# Substitutions in a nanobody against a SirA-like protein

The target is a bacterial SirA-like domain-containing protein.

Target sequence: MHDASTPVQNLAPDEVFDVRGETCPFPAMYSQRKLKKLPAGRVIEILIDHPPAAEETVPGICAEKNWPYHSVKEDGYWRIKVFKTHP

Starting nanobody, numbered sequentially along the chain: QVQLQESGGGLVQAGGSLRLSCTASGRTILSGAMGWFRQAPGKEREFVATVNWIIESTDYADSVKGRFTISRDNAKNTVYLQMNSLKPEDTAVYYCAATAKLSLSLGGENQYWGQGTQVTVSS

Every structure and binding outcome here is computed, not measured.

## R27K and T28I

In what direction, if any, would R27K with T28I move binding? Neither way, the prediction says. In the binder's CDR1, lysine at 27 only brushes the target, as arginine did. Ile28 keeps threonine's packing against target Glu15 and Val16 but loses its hydrogen bond to the Pro13 backbone, which suggests that bond is dispensable. The starting design remains the baseline.

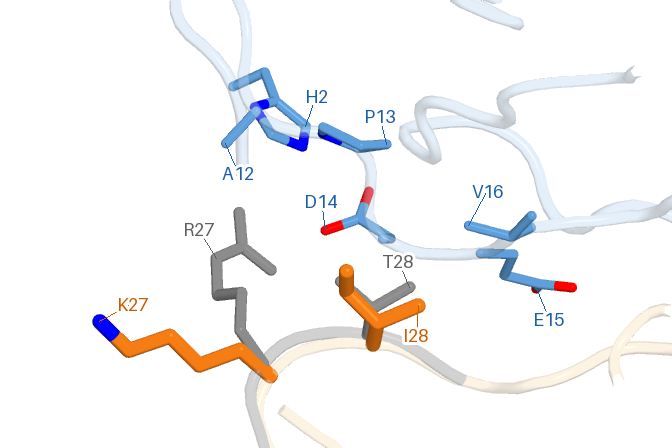
R27K and T28I near target Pro13, Asp14, Glu15 and Val16, with old side chains gray, new ones orange and target residues blue. Dashes in these pictures mark polar contacts in a single prediction; the text counts only contacts that most of the models share.

## S31G

Which way does S31G push binding? Nowhere; predicted binding stays put. Glycine at this CDR1 position gives up serine's hydrogen bond to target Glu15 and its packing on Phe17 and Lys34. It keeps the backbone hydrogen bond with target Val16 and adds one from its backbone to Lys34, so the main chain may matter most here. The baseline stands.

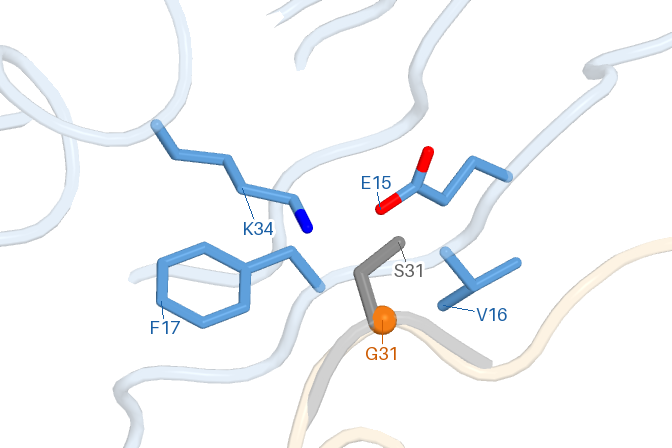
S31G beside target Glu15, Val16, Phe17 and Lys34.

## I54L and E56Y

Is the I54L, E56Y variant worth synthesizing for tighter binding? Probably not, as modelled binding looks unchanged. In CDR2, Leu54 covers target Phe17, Tyr30 and Lys34 much as isoleucine did. It also packs on target Arg33, while its backbone hydrogen bond moves from Arg33 to Lys37. Binder Glu56 only grazed the target, and tyrosine finds no lasting contact. Neither substitution is kept.

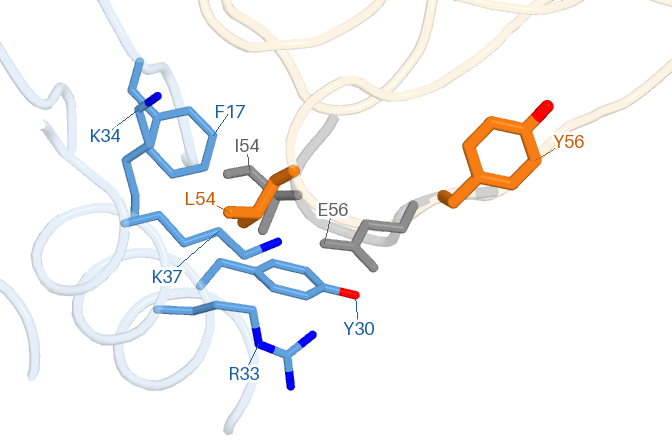
I54L and E56Y with target Phe17, Tyr30, Arg33, Lys34 and Lys37.

## S31A and S103R

What is the binding outcome of S31A with S103R? Predicted binding improves. Binder Ala31 loses the hydrogen bond to target Glu15 but retains the backbone bond with Val16 and the packing on Phe17 and Lys34. In CDR3, Ser103 had no steady partner, whereas the long, positive arginine forms a salt bridge with target Glu22. That bridge is a plausible explanation, though neither substitution is tested alone. Both enter the baseline.

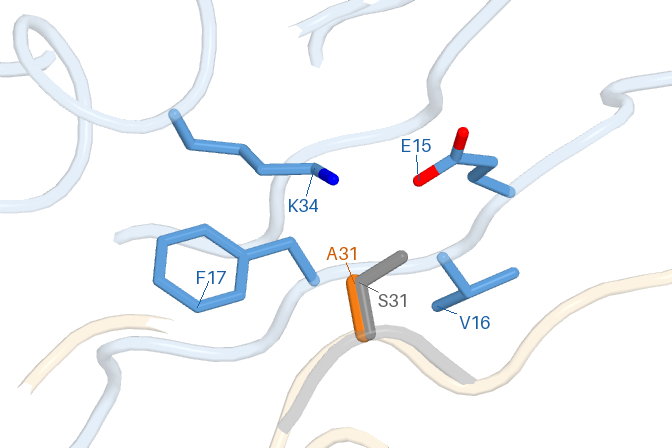
S31A beside target Glu15, Val16, Phe17 and Lys34.

## L102N

Could L102N weaken the interaction? Yes, it is predicted to weaken it severely. Leu102, in CDR3, rests against target Phe17, Glu22 and Tyr30. With asparagine, the nanobody can no longer be placed reliably on the target, so the new contacts are unknown. A polar amide probably makes a poor substitute for hydrocarbon next to those aromatic rings. Leucine stays.

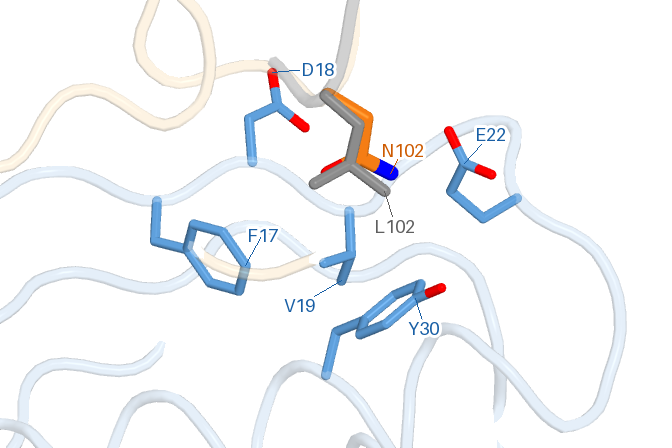
L102N laid onto the earlier design's pose, near target Phe17, Glu22 and Tyr30.

## L102V

With L102V, is binding tightened or loosened? Tightened, going by the prediction. Valine packs against the same target residues as leucine: Phe17, Glu22 and Tyr30. The contacts do not explain the gain, and binder Ala31 even loses its packing on target Lys34. Perhaps a shorter, branched side chain fits more comfortably while remaining hydrophobic. Val102 joins the baseline.

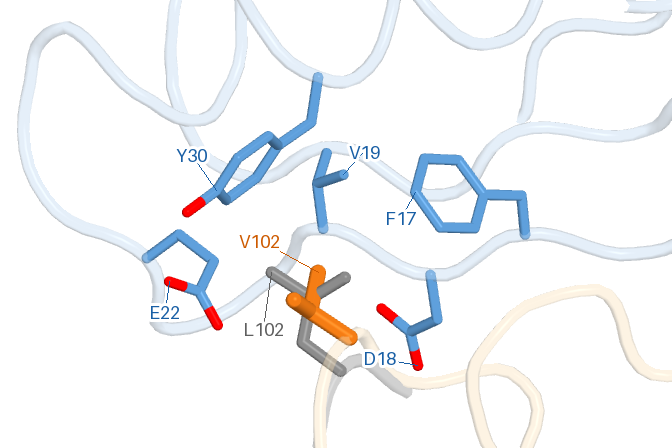
L102V among target Phe17, Val19, Glu22 and Tyr30.

## R27V and T28M

Where, if anywhere, would R27V with T28M move binding? Downward, in the model. Binder position 27 makes only glancing contact before and after. Met28 still packs on target Val16 but lacks threonine's contacts with Glu15 and the Pro13 backbone. Losing Glu15 may matter, as may removing a positive charge near acidic target Asp14, but the two effects cannot be separated. The baseline is unchanged.

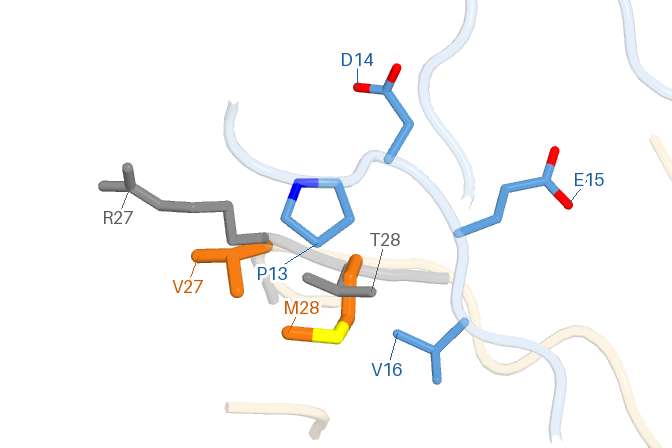
R27V and T28M beside target Pro13, Asp14, Glu15 and Val16.

## W53D

In which direction does W53D push binding? Upward, according to the prediction. The bulky Trp53 in CDR2 hardly reaches target Lys37, while Asp53 hydrogen-bonds to that lysine through its backbone. Binder Val102 also gains a backbone bond with target Asp18, although binder Lys101 loses one to the target Arg20 backbone. A negative charge plausibly suits the positive helix carrying Lys37, even without a direct salt bridge. Asp53 is carried forward.

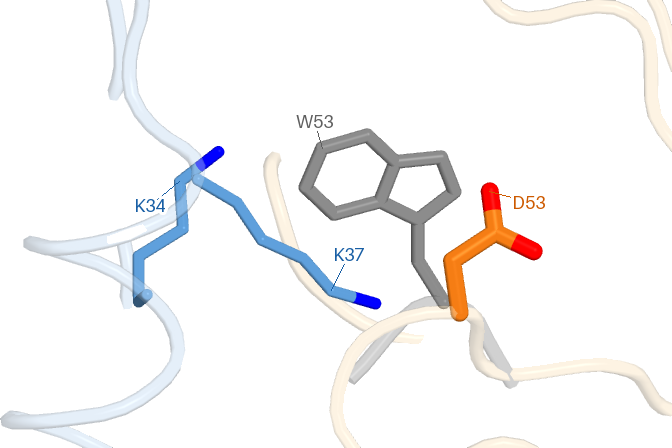
W53D near target Lys34 and Lys37.

## G32Y

Is G32Y worth making if tighter binding is the goal? No, it is expected to bind far worse. Gly32 in CDR1 lies lightly against target Val16 and Phe17. Tyrosine packs on both and on Lys34, and hydrogen-bonds to Glu15 and the Val16 backbone. However, binder Ile29 and Ala31 both lose their backbone bonds with target Val16. The ring seems to gain its contacts by prying the loop off the target's strand. Glycine stays.

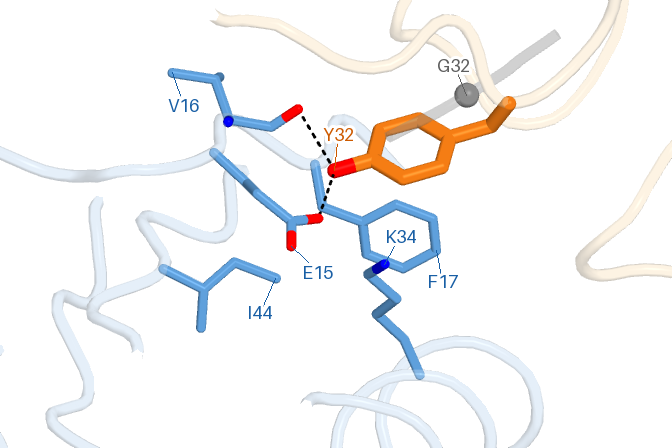
G32Y among target Glu15, Val16, Phe17 and Lys34.

## I29V

How does binding fare with I29V? It is predicted to be unchanged. Like isoleucine, valine at this CDR1 position makes backbone hydrogen bonds with target Asp14 and Val16 and packs on Glu15. Those bonds need no particular side-chain atom, which may be why trimming a carbon is tolerated. The baseline keeps Ile29.

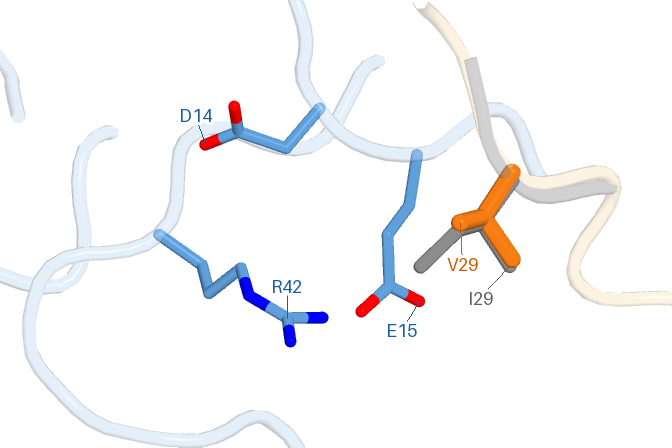
I29V with target Asp14, Glu15 and Arg42.

## K101R

Could K101R weaken the interaction? That is unlikely, as computed binding stays similar. In CDR3, either lysine or arginine packs against target Asp18 and forms a salt bridge with it. Both also sit close to the like-charged target Arg20, so the balance of attraction and repulsion appears preserved. Lys101 remains.

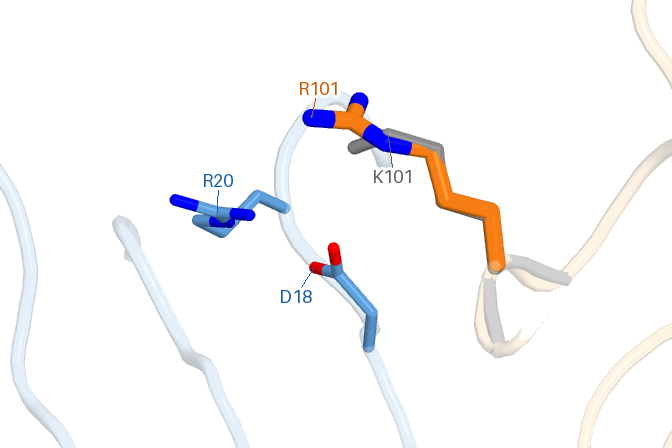
K101R beside target Asp18 and Arg20.

## I55P

Does I55P tighten or loosen binding? Seemingly neither, in the model. Proline takes over isoleucine's packing on target Tyr30 from CDR2. Binder Asp53, Ile54 and Val102 lose backbone hydrogen bonds, while Ile54 gains packing on target Lys37. Keeping a nonpolar surface against the tyrosine may be enough here. The baseline holds.

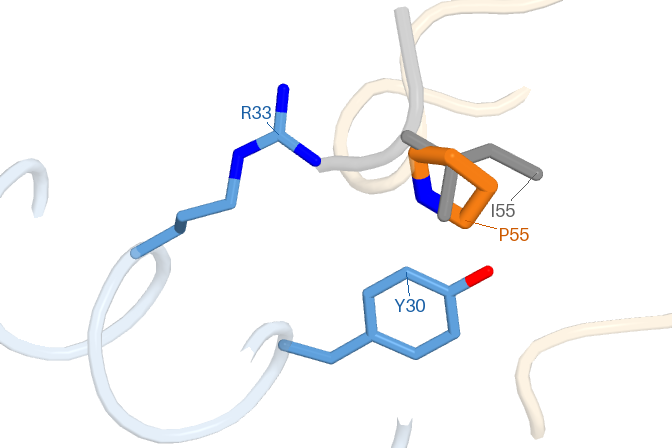
I55P near target Tyr30 and Arg33.

## R27G and R103Y

In what direction, if any, would R27G with R103Y shift binding? The predicted shift is downward. Glycine removes binder position 27's faint contact with the target. Tyr103 packs on target Glu22 and hydrogen-bonds to Tyr30, but it cannot replace arginine's salt bridge. Binder Val102 also loses its hold on target Asp18 and Val19. The missing charge pair is a likely cause, though Gly27 may contribute. Both arginines stay.

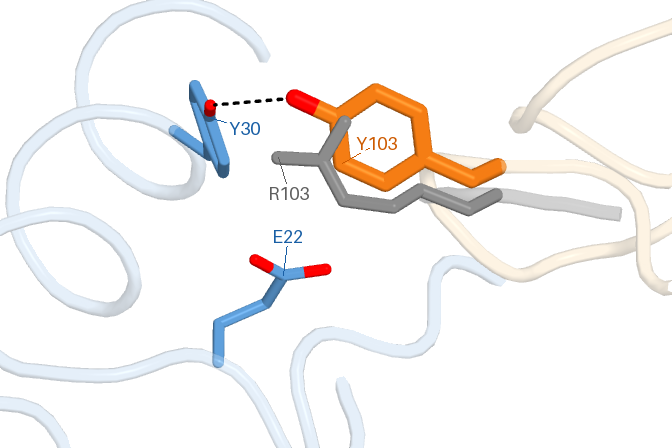
R103Y with target Glu22 and Tyr30.

## L30G

Which way does L30G push binding? Downward, by the prediction. Leucine and glycine alike only skim target Val16 from CDR1, so direct contact explains little. The neighbors do change: binder Thr28 loses packing on target Val16, and packing on target Glu15 passes from binder Ile29 to Ala31. Leucine may help hold the loop in shape, and it stays in the baseline.

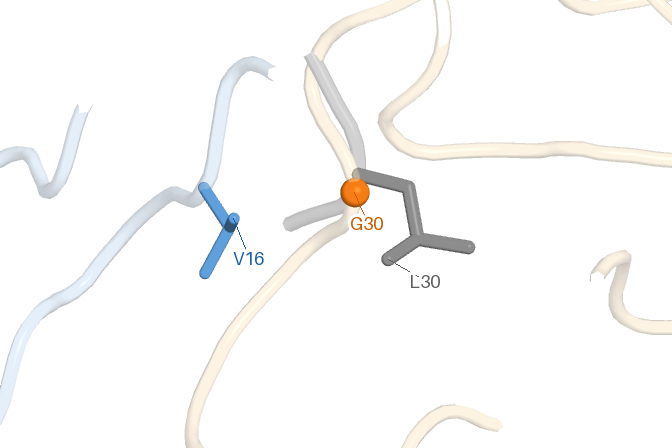
L30G beside target Val16.

## K101T

Would K101T be worth synthesizing for tighter binding? No, its predicted binding is much weaker. Threonine still touches target Asp18, but being short and neutral, it makes no salt bridge. Next door, binder Val102 loses its packing on target Phe17 and its backbone bond with Asp18. Since arginine is tolerated at 101, the pairing with Asp18 seems to outweigh any repulsion from target Arg20. Lysine is retained.

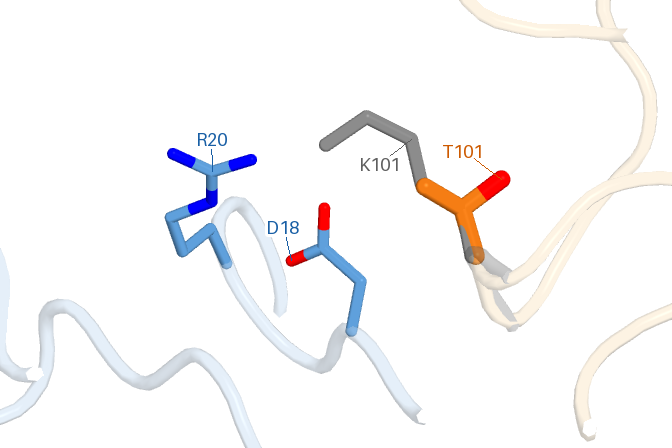
K101T near target Asp18 and Arg20.

## V102A

What does V102A do to binding? It impairs it, in the model. In the baseline, binder Val102 packs on target Phe17, Val19, Glu22 and Tyr30 and makes a backbone bond with Asp18. Alanine keeps only the Glu22 contact. Taken with leucine and asparagine, this suggests a site that needs a hydrophobic side chain large enough to reach the rings, with valine the best fit tried. Val102 stays.

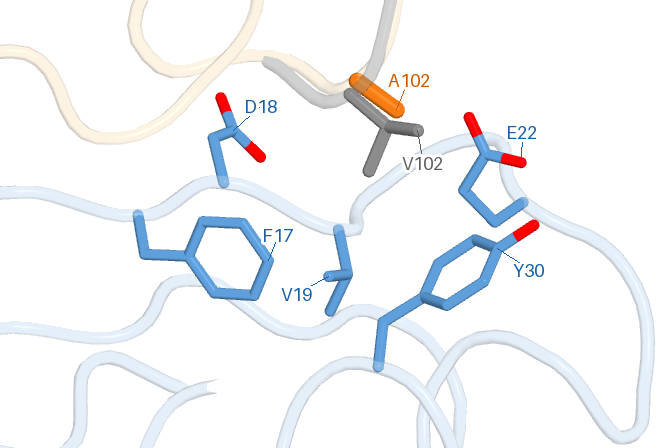
V102A among target Phe17, Asp18, Val19, Glu22 and Tyr30.

## What this target wants from a binder

The best design carries S31A, W53D, L102V and S103R. It has a confidently modelled interface and is predicted to bind far better than the starting nanobody.

Final sequence: QVQLQESGGGLVQAGGSLRLSCTASGRTILAGAMGWFRQAPGKEREFVATVNDIIESTDYADSVKGRFTISRDNAKNTVYLQMNSLKPEDTAVYYCAATAKVRLSLGGENQYWGQGTQVTVSS

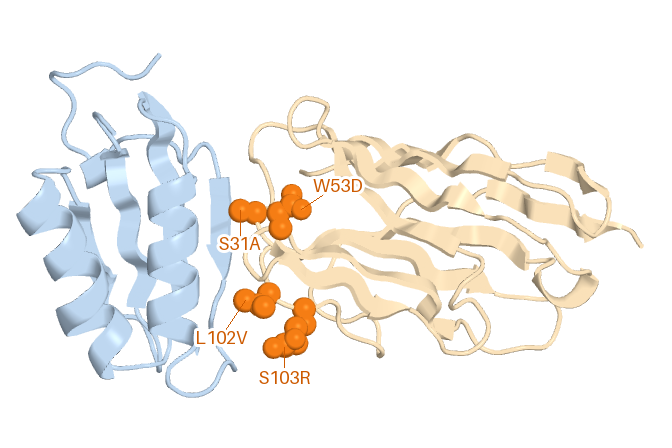
The whole final complex, with the target pale blue, the binder pale orange and side chains that differ from the start as orange spheres.

The predictions favor backbone pairing along the target's Asp14 to Asp18 stretch, supplied by binder positions 29, 31, 100 and 102. They favor small residues at binder positions 31 and 32, with leucine retained at 30.

Around target Phe17 and Tyr30, they favor hydrophobic packing from the binder: valine at 102, isoleucine or leucine at 54, and isoleucine or proline at 55. Complementary charges flank this patch. Lysine or arginine at binder position 101 meets target Asp18, and binder Arg103 meets target Glu22. Near target Lys37 the binder is acidic, with Asp53 close by and Glu56 forming a salt bridge in the final model.

The predictions argue most strongly against a bulky ring at binder position 32, a polar residue at 102 and a short, neutral residue at 101. Alanine at 102, glycine at 30 and the paired substitutions that replace Arg27 with valine or glycine also fare poorly. Extra contacts appear to be a bad trade when they cost the backbone pairing with target Val16.